# Nanobody mutations against 4a-hydroxytetrahydrobiopterin dehydratase

Target, 4a-hydroxytetrahydrobiopterin dehydratase from Rhodobacterales: MSVTAATPSDWKTVGKTASITRRFEFPDYARTSAFLDRVNALSEETGLFPDLGFAATYVNVTIPDDPERDQFALRINEAYAEGAE

Starting nanobody, numbered sequentially: QVQLQESGGGLVQAGGSLRLSCAASGYTESIRVMGWYRQAPGKEREFVAAIDSGGKPSYADSVKGRFTISRDNAKNTVYLQMNSLKPEDTAVYYCAAHAYGRFIEMYWGQGTQVTVSS

Backbone model:
């Protein structure tokens, strides 16, 4: 039996698809790129691959419906907070 | 996949200018950001400038006001105009591209040497 974490409040549900999304902003591309590297590492570890829309100073992360969706979102939030410093 | 070819490096006196070019080929429609990194002897590779497909640039603080990145979408080419060059700008400059995909892939060129003499 697993306990499903609640969806972090800073993520939004995408219509009725059970996907969740969040936009992450960065002051420059170096930080955007470092965040993308950390997301790649999480995907390698977990086998869960979000949709990543990105540009020079932002990343839009969309996580599909998955038993680990909400935990993955929390880990993405942590990766973002880590890069802010 | 994606291949990147730099050109335009060389030797220049301090206060001078150089213009670097990087042409992308292969599956270029997946590229979201192109830019430049540099690596001086004994130092870590560091970000210099990038431009996304919408034309928004980003610069490292050390080059703001001196370097300008631009993009020719029709040629899949980015340019780095480097003005007011300093000896501290001496490095190998690498073109880089970030492409959309299952993994976010970073592609690198072979590098071009820029040497600024005092």
């Amino acid at each position: 039996m697993s306990v499903t974490a609640a969806t972090p409040s800073d993520w939004k549900t995408v219509g009725k698809t059970a996907s969740i999304t969040r936009r992450f902003e960065f002051p420059d591309y170096a930080r955007t790129s470092a965040f993308l590297d950390r997301v790649n590492a999480l995907s390698e570890e977990t086998g869960l691959f979000p949709d990543l829309g990105f540009a020079a100073t932002y990343v839009n992360v969309t996580i599909p419906d998955d038993p680990e969706r909400d935990q993955f979102a929390l880990r993405i939030n942590e990766a973002y907070a880590e890069g802010a410093e | 996949q994606v291949q990147l070819q730099e050109s335009g490096g060389g030797l220049v006196q301090a206060g001078g200018s150089l213009r670097l070019s990087c042409a992308a080929s292969g599956y270029t429609e997946s590229i979201r950001v192109m830019g430049w990194y540099r690596q001086a002897p004994g130092k870590e590779r560091e970000f210099v400038a990038a431009i996304d497909s919408g034309g928004k640039p980003s610069y490292a603080d050390s080059v703001k006001g001196r370097f300008t990145i631009s993009r020719d979408n029709a040629k899949n080419t980015v340019y780095l105009q480097m003005n007011s060059l300093k000896p501290e700008d001496t490095a190998v400059y690498y073109c880089a591209a970030h492409a959309y995909g299952r993994f976010i892939e970073m592609y690198w060129g072979q590098g071009t040497q820029v040497t600024v003499s005092s």

All structures and binding effects here are computed, not measured.

## Mutant 1: Asp58 and Val104

Problem: With aspartate in place of Ser58 (CDR2) and valine in place of Ile104 (CDR3), determine whether the nanobody retains, exceeds or falls short of the binding of its parent, the best design so far.

Solution: It far exceeds it in the prediction and becomes the parent. Asp58 keeps serine's packing and backbone hydrogen bond with target Tyr29 and adds contact with target Asp28. The smaller Val104 gives up target Leu52 but keeps Leu36, Phe54 and a backbone hydrogen bond to Asn40. Binder Phe47 loses target Ala30. Neither mutation can be credited alone.

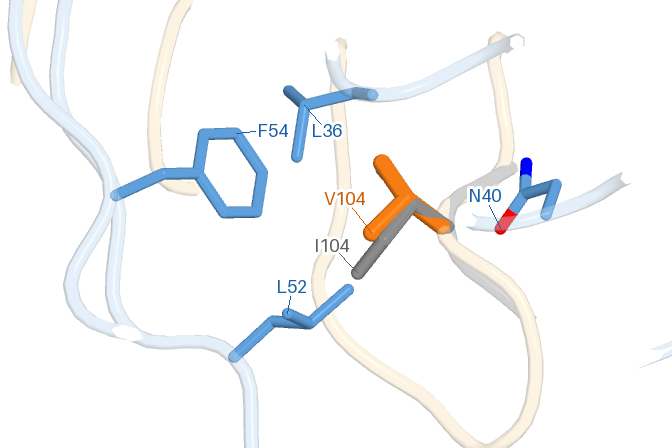
Valine (orange, new) in place of Ile104 (gray, old), with target Leu36, Asn40, Leu52 and Phe54 (blue). The close-ups each come from a single predicted structure, whose polar contacts are dashed; only those that persist from model to model count as bonds in the text.

## Mutant 2: Lys106

Problem: By your best estimate, does lysine in place of Met106 (CDR3) strengthen, weaken or preserve binding?

Solution: It weakens it greatly, by this estimate. Methionine only grazes target Tyr29 and Ser33, whereas lysine forms a salt bridge with target Asp37. Binder His98 trades packing on target Ser33 for a hydrogen bond. The new polar contacts may not repay the cost of stripping water from a charge.

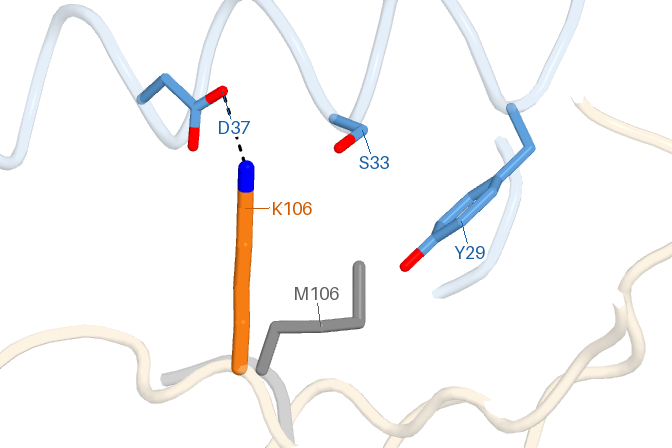
Lysine in place of Met106, with target Tyr29, Ser33 and Asp37.

## Mutant 3: Asn58 and Leu99

Problem: Explain what asparagine in place of Asp58, with leucine in place of Ala99 (CDR3), does to binding.

Solution: The pair severely impairs predicted binding. In the parent, Asp58 lies against target Asp28 and Tyr29, and Ala99 brushes target Phe54. The mutant cannot be placed reliably on the target, so contacts cannot assign the blame.

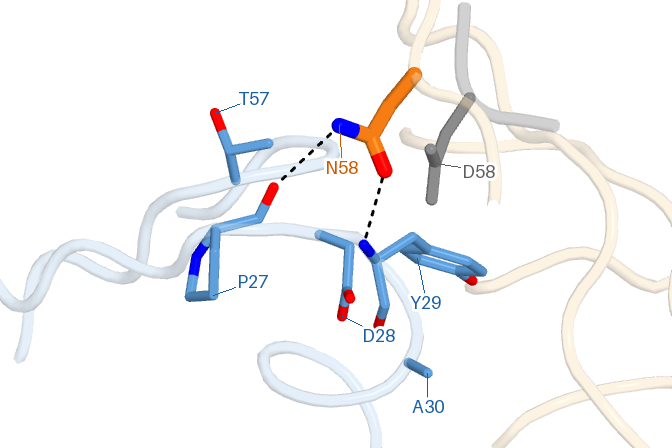
Asparagine in place of Asp58, with target Asp28, Tyr29 and Ala30.

## Mutant 4: Leu99

Problem: Describe how the mutant with only leucine in place of Ala99 binds compared with the parent.

Solution: It is predicted to bind far more weakly. Again no dependable complex emerges, so leucine suffices for the previous loss and asparagine's effect remains unknown. Since alanine hardly meets the target, extra bulk may disturb the loop itself.

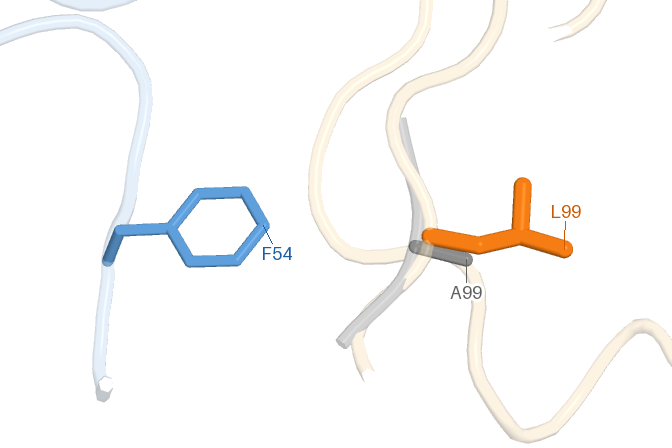
Leucine in place of Ala99, with target Phe54.

## Mutant 5: Leu56

Problem: Does leucine in place of Lys56 (CDR2) bring about stronger binding?

Solution: No, predicted binding weakens. Lysine hydrogen-bonds to Thr57 in a target loop. Leucine's side chain cannot, and it only skims target Ala56 and Thr57, apparently too little compensation.

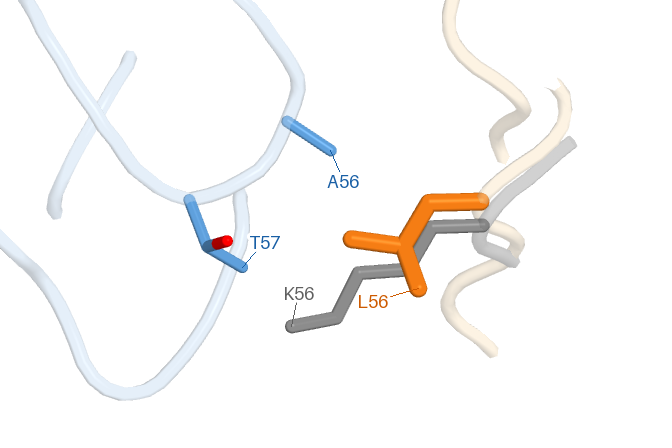
Leucine in place of Lys56, with target Ala56 and Thr57.

## Mutant 6: Leu100

Problem: May I ask whether leucine in place of Tyr100 (CDR3) is bad news for binding?

Solution: No, the prediction is good news, and this mutant becomes the parent. Tyrosine packs against the target's strand residues Leu52 and Phe54 and hydrogen-bonds to the Leu52 backbone. Leucine drops the bond but keeps both packing partners, suggesting that a branched aliphatic chain fits this hydrophobic patch better.

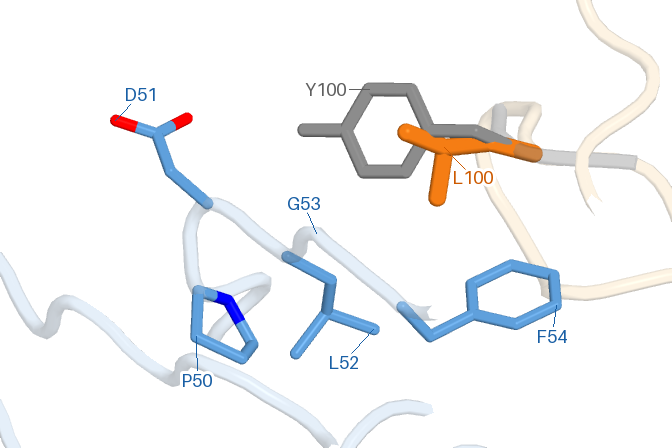
Leucine in place of Tyr100, with target Leu52 and Phe54.

## Mutant 7: Gln32

Problem: Determine whether glutamine in place of Arg32 (CDR1) retains, exceeds or falls short of the parent's binding.

Solution: It exceeds it, as computed, and is carried forward. Both residues rest on target Phe54, so the contacts do not explain the gain. A shorter, neutral side chain may be easier to accommodate beside this hydrophobic surface.

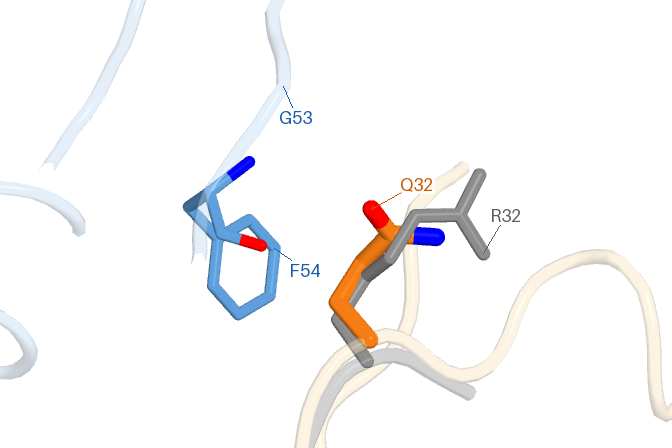
Glutamine in place of Arg32, with target Gly53 and Phe54.

## Mutant 8: Tyr52 and His102

Problem: Could you estimate whether tyrosine in place of Asp52 (CDR2), with histidine in place of Arg102 (CDR3), strengthens, weakens or preserves binding?

Solution: The pair weakens it sharply, by this estimate. Asp52 packs against target Ala55 and Ala56 and hydrogen-bonds to the latter's backbone, while Arg102 leans on target Phe49. The mutant's position on the target is uncertain, and either new ring could be responsible.

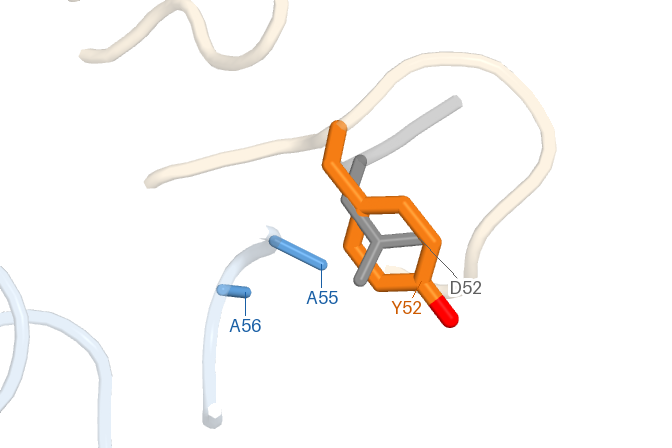
Tyrosine in place of Asp52, with target Ala55 and Ala56.

## Mutant 9: Ile33 and Arg58

Problem: Explain what isoleucine in place of Val33 (CDR1), with arginine in place of Asp58, does to binding.

Solution: The pair badly impairs modelled binding. Val33 nestles against target Tyr29, Phe54 and Ala55, and Asp58 also touches that tyrosine. Both replacements are larger and might crowd it, but no trustworthy complex is available to show this.

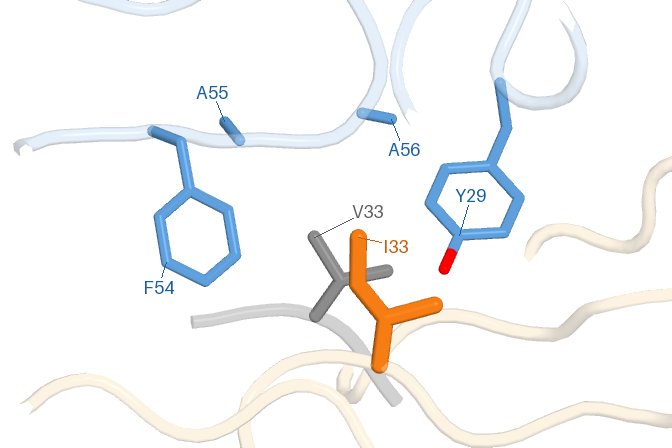
Isoleucine in place of Val33, with target Tyr29, Phe54 and Ala55.

## Mutant 10: Phe100

Problem: Describe how the mutant with phenylalanine in place of Leu100 binds compared with the parent.

Solution: It is expected to bind much more weakly. Leucine's packing against target Leu52 and Phe54 dwindles to a glancing touch. A flat ring seems to fit poorly, and the original tyrosine may have partly offset this with its hydrogen bond.

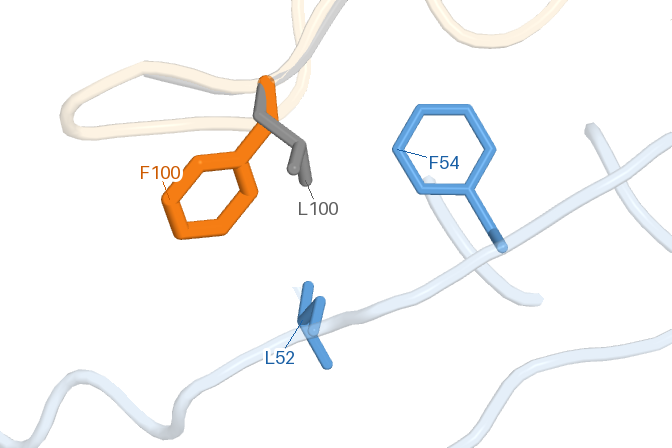
Phenylalanine in place of Leu100, with target Leu52 and Phe54.

## Mutant 11: Thr98

Problem: Does threonine in place of His98 (CDR3) bring about stronger binding?

Solution: No, computed binding weakens greatly. Threonine preserves the hydrogen bond to target Tyr29 and contact with Phe54, but loses histidine's packing on target Tyr29 and Ser33. Binder Asp52 and Asp58 also lose packing on target Ala56 and Tyr29, respectively. The ring probably fills space that threonine cannot.

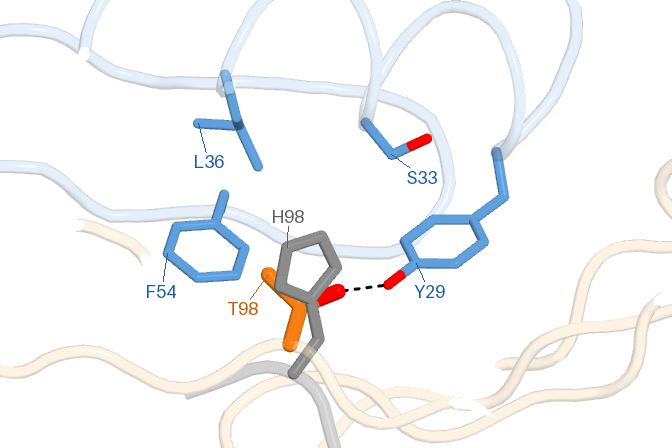
Threonine in place of His98, with target Tyr29, Ser33 and Phe54.

## Mutant 12: Thr104

Problem: If you don't mind my asking, is threonine in place of Val104 bad news for binding?

Solution: No, the prediction is neither good nor bad, and the parent stays. Threonine, shaped like valine, keeps target Phe54 and the backbone hydrogen bond to Asn40. It loses target Leu36 but adds another hydrogen bond to Asn40, plausibly an even trade.

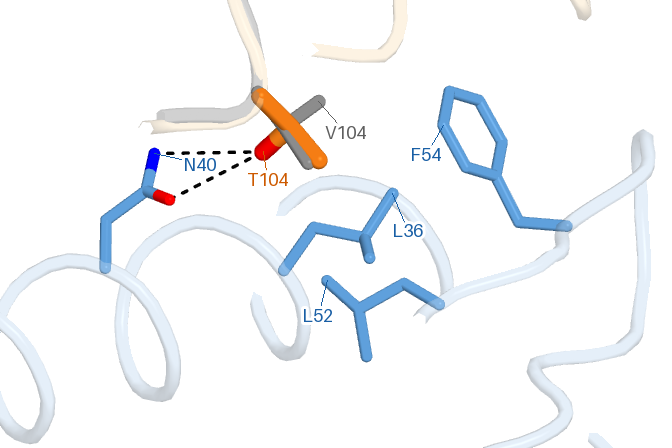
Threonine in place of Val104, with target Leu36, Asn40 and Phe54.

## Mutant 13: Tyr99

Problem: Determine whether tyrosine in place of Ala99 retains, exceeds or falls short of the parent's binding.

Solution: It falls far short in the prediction. Despite its size, tyrosine makes only alanine's marginal contact with target Phe54, while binder Phe103 loses target Asn40. As with leucine, bulk here may distort CDR3.

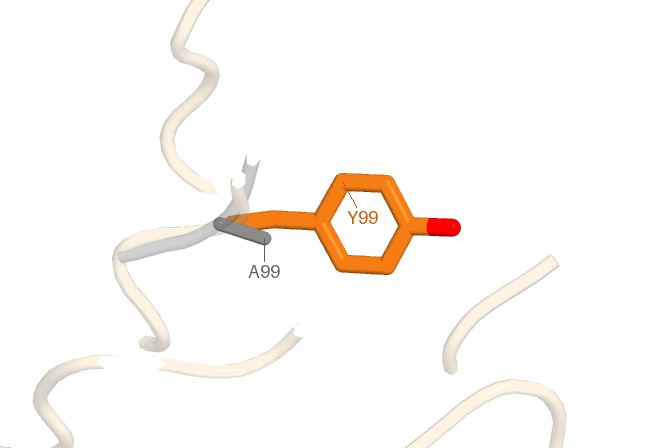
Tyrosine in place of Ala99, with no target residue near enough to draw.

## Mutant 14: Gly50 and Leu103

Problem: What is your best estimate: does glycine in place of Ala50 (CDR2), with leucine in place of Phe103 (CDR3), strengthen, weaken or preserve binding?

Solution: The pair weakens it greatly, by this estimate. Glycine lacks alanine's methyl group and loses target Tyr29. Leucine keeps target Asn40, Glu44 and Phe49 but no longer reaches Ser43. Both remove packing, and their shares cannot be separated.

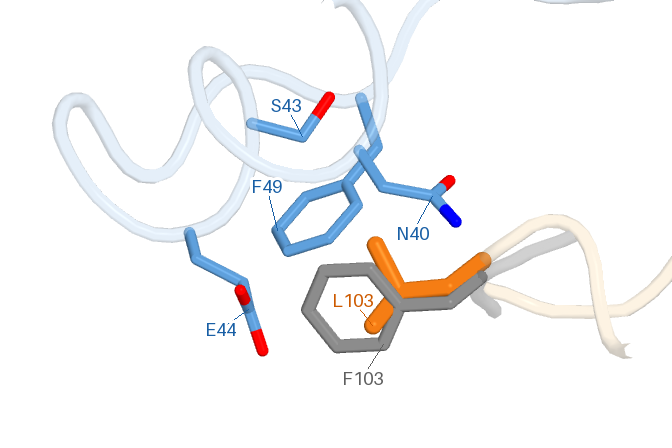
Leucine in place of Phe103, with target Asn40, Ser43, Glu44 and Phe49.

## Mutant 15: Lys58

Problem: Explain what lysine in place of Asp58 does to binding.

Solution: It severely impairs predicted binding. A positive charge might seem to suit target Asp28, yet aspartate's contacts with target Asp28 and Tyr29 give way to an uncertain complex. Perhaps the site needs a short side chain that can hydrogen-bond to the target's backbone, as serine and aspartate do.

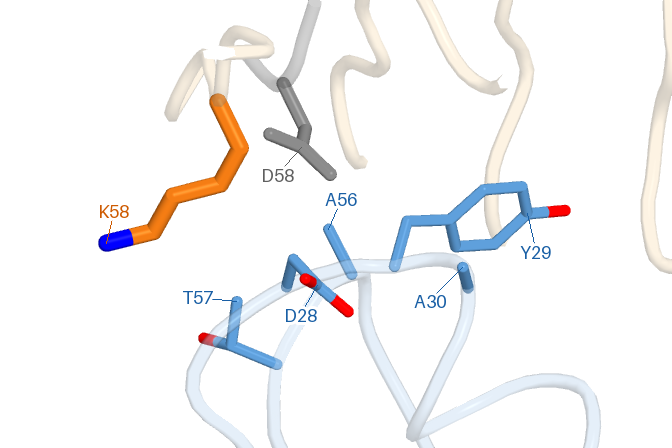
Lysine in place of Asp58, with target Asp28, Tyr29 and Thr57.

## Mutant 16: Ser29

Problem: Describe how the mutant with serine in place of Glu29 (CDR1) binds compared with the parent.

Solution: It is predicted to bind much as the parent does, and is not kept. Neither residue makes lasting contact with the target, which probably explains the tolerance.

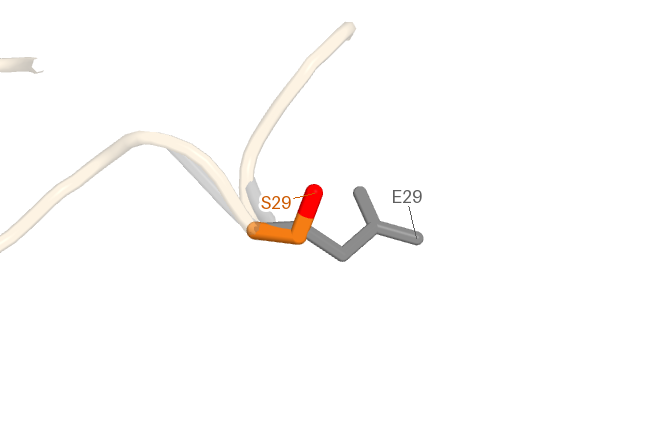
Serine in place of Glu29, with no target residue near enough to draw.

## Mutant 17: Gly52 and Tyr103

Problem: Does glycine in place of Asp52, with tyrosine in place of Phe103, bring about stronger binding?

Solution: No, predicted binding roughly matches the parent's, and the parent stays. Glycine loses aspartate's hydrogen bond and only brushes target Ala55 and Ala56. Tyrosine keeps target Asn40, Glu44 and Phe49, loses Ser43 and adds a hydrogen bond to Glu44. Binder Gln32 gains a hydrogen bond to the backbone of target Phe54, while binder Lys56 loses its bond to target Thr57. Gains and losses may cancel.

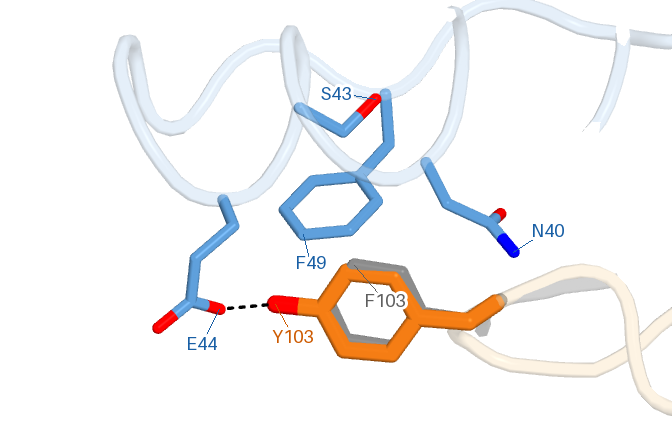
Tyrosine in place of Phe103, with target Asn40, Ser43, Glu44 and Phe49.

## Mutant 18: Pro104

Problem: I would like to ask whether proline in place of Val104 is bad news for binding.

Solution: Yes, the prediction is bad news. Proline keeps valine's contacts with target Leu36, Asn40 and Phe54 and adds Leu52, but neighboring binder Phe103 loses target Glu44 and Phe49. Proline's constrained backbone may pull that ring out of position.

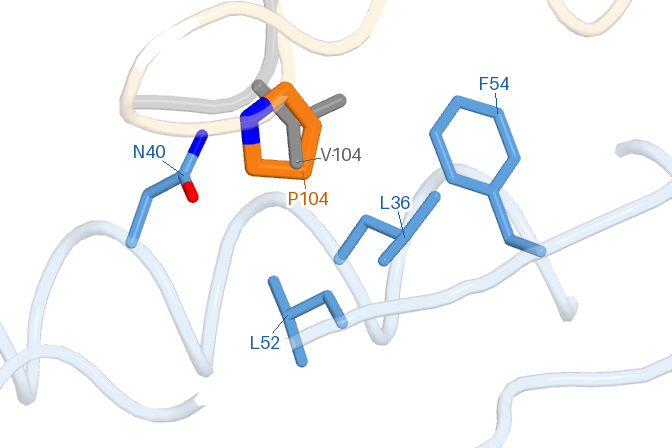
Proline in place of Val104, with target Leu36, Asn40, Leu52 and Phe54.

## What the target wants from a binder

The best design is mutant 7, with glutamine in place of Arg32, aspartate in place of Ser58, leucine in place of Tyr100 and valine in place of Ile104. Its interface is modelled with confidence, and it is predicted to bind far better than the starting nanobody.

Final sequence: QVQLQESGGGLVQAGGSLRLSCAASGYTESIQVMGWYRQAPGKEREFVAAIDSGGKPDYADSVKGRFTISRDNAKNTVYLQMNSLKPEDTAVYYCAAHALGRFVEMYWGQGTQVTVSS

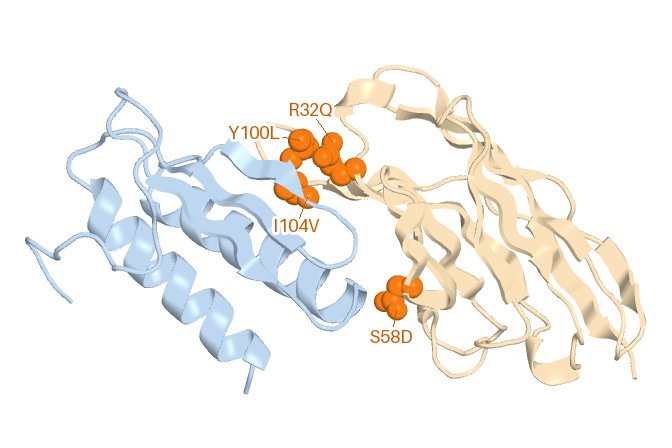
The final complex, with the target pale blue, the binder pale orange and side chains that differ from the start as orange spheres.

The predictions favor close packing around target Tyr29 and Phe54. Binder Val33 and His98 touch both, and the histidine appears to need its ring as well as its hydrogen bond. Binder Phe47, Ala50 and Asp58 complete the cover of target Tyr29. Around target Phe54, the favored binder residues are neutral glutamine at 32, aliphatic leucine at 100 and compact valine or threonine at 104.

At the edges, the predictions favor a short hydrogen-bonding residue at binder position 58 and lysine at 56 to reach target Thr57. An aromatic ring at 103 seems suited to target Asn40, Glu44 and Phe49, though that position is never varied alone.

They disfavor bulk at binder position 99, lysine at 58 or 106, leucine at 56, phenylalanine at 100 and proline at 104. Against this target, an added contact, even a salt bridge, counts for less in the predictions than a side chain that fits and leaves its neighbors in place.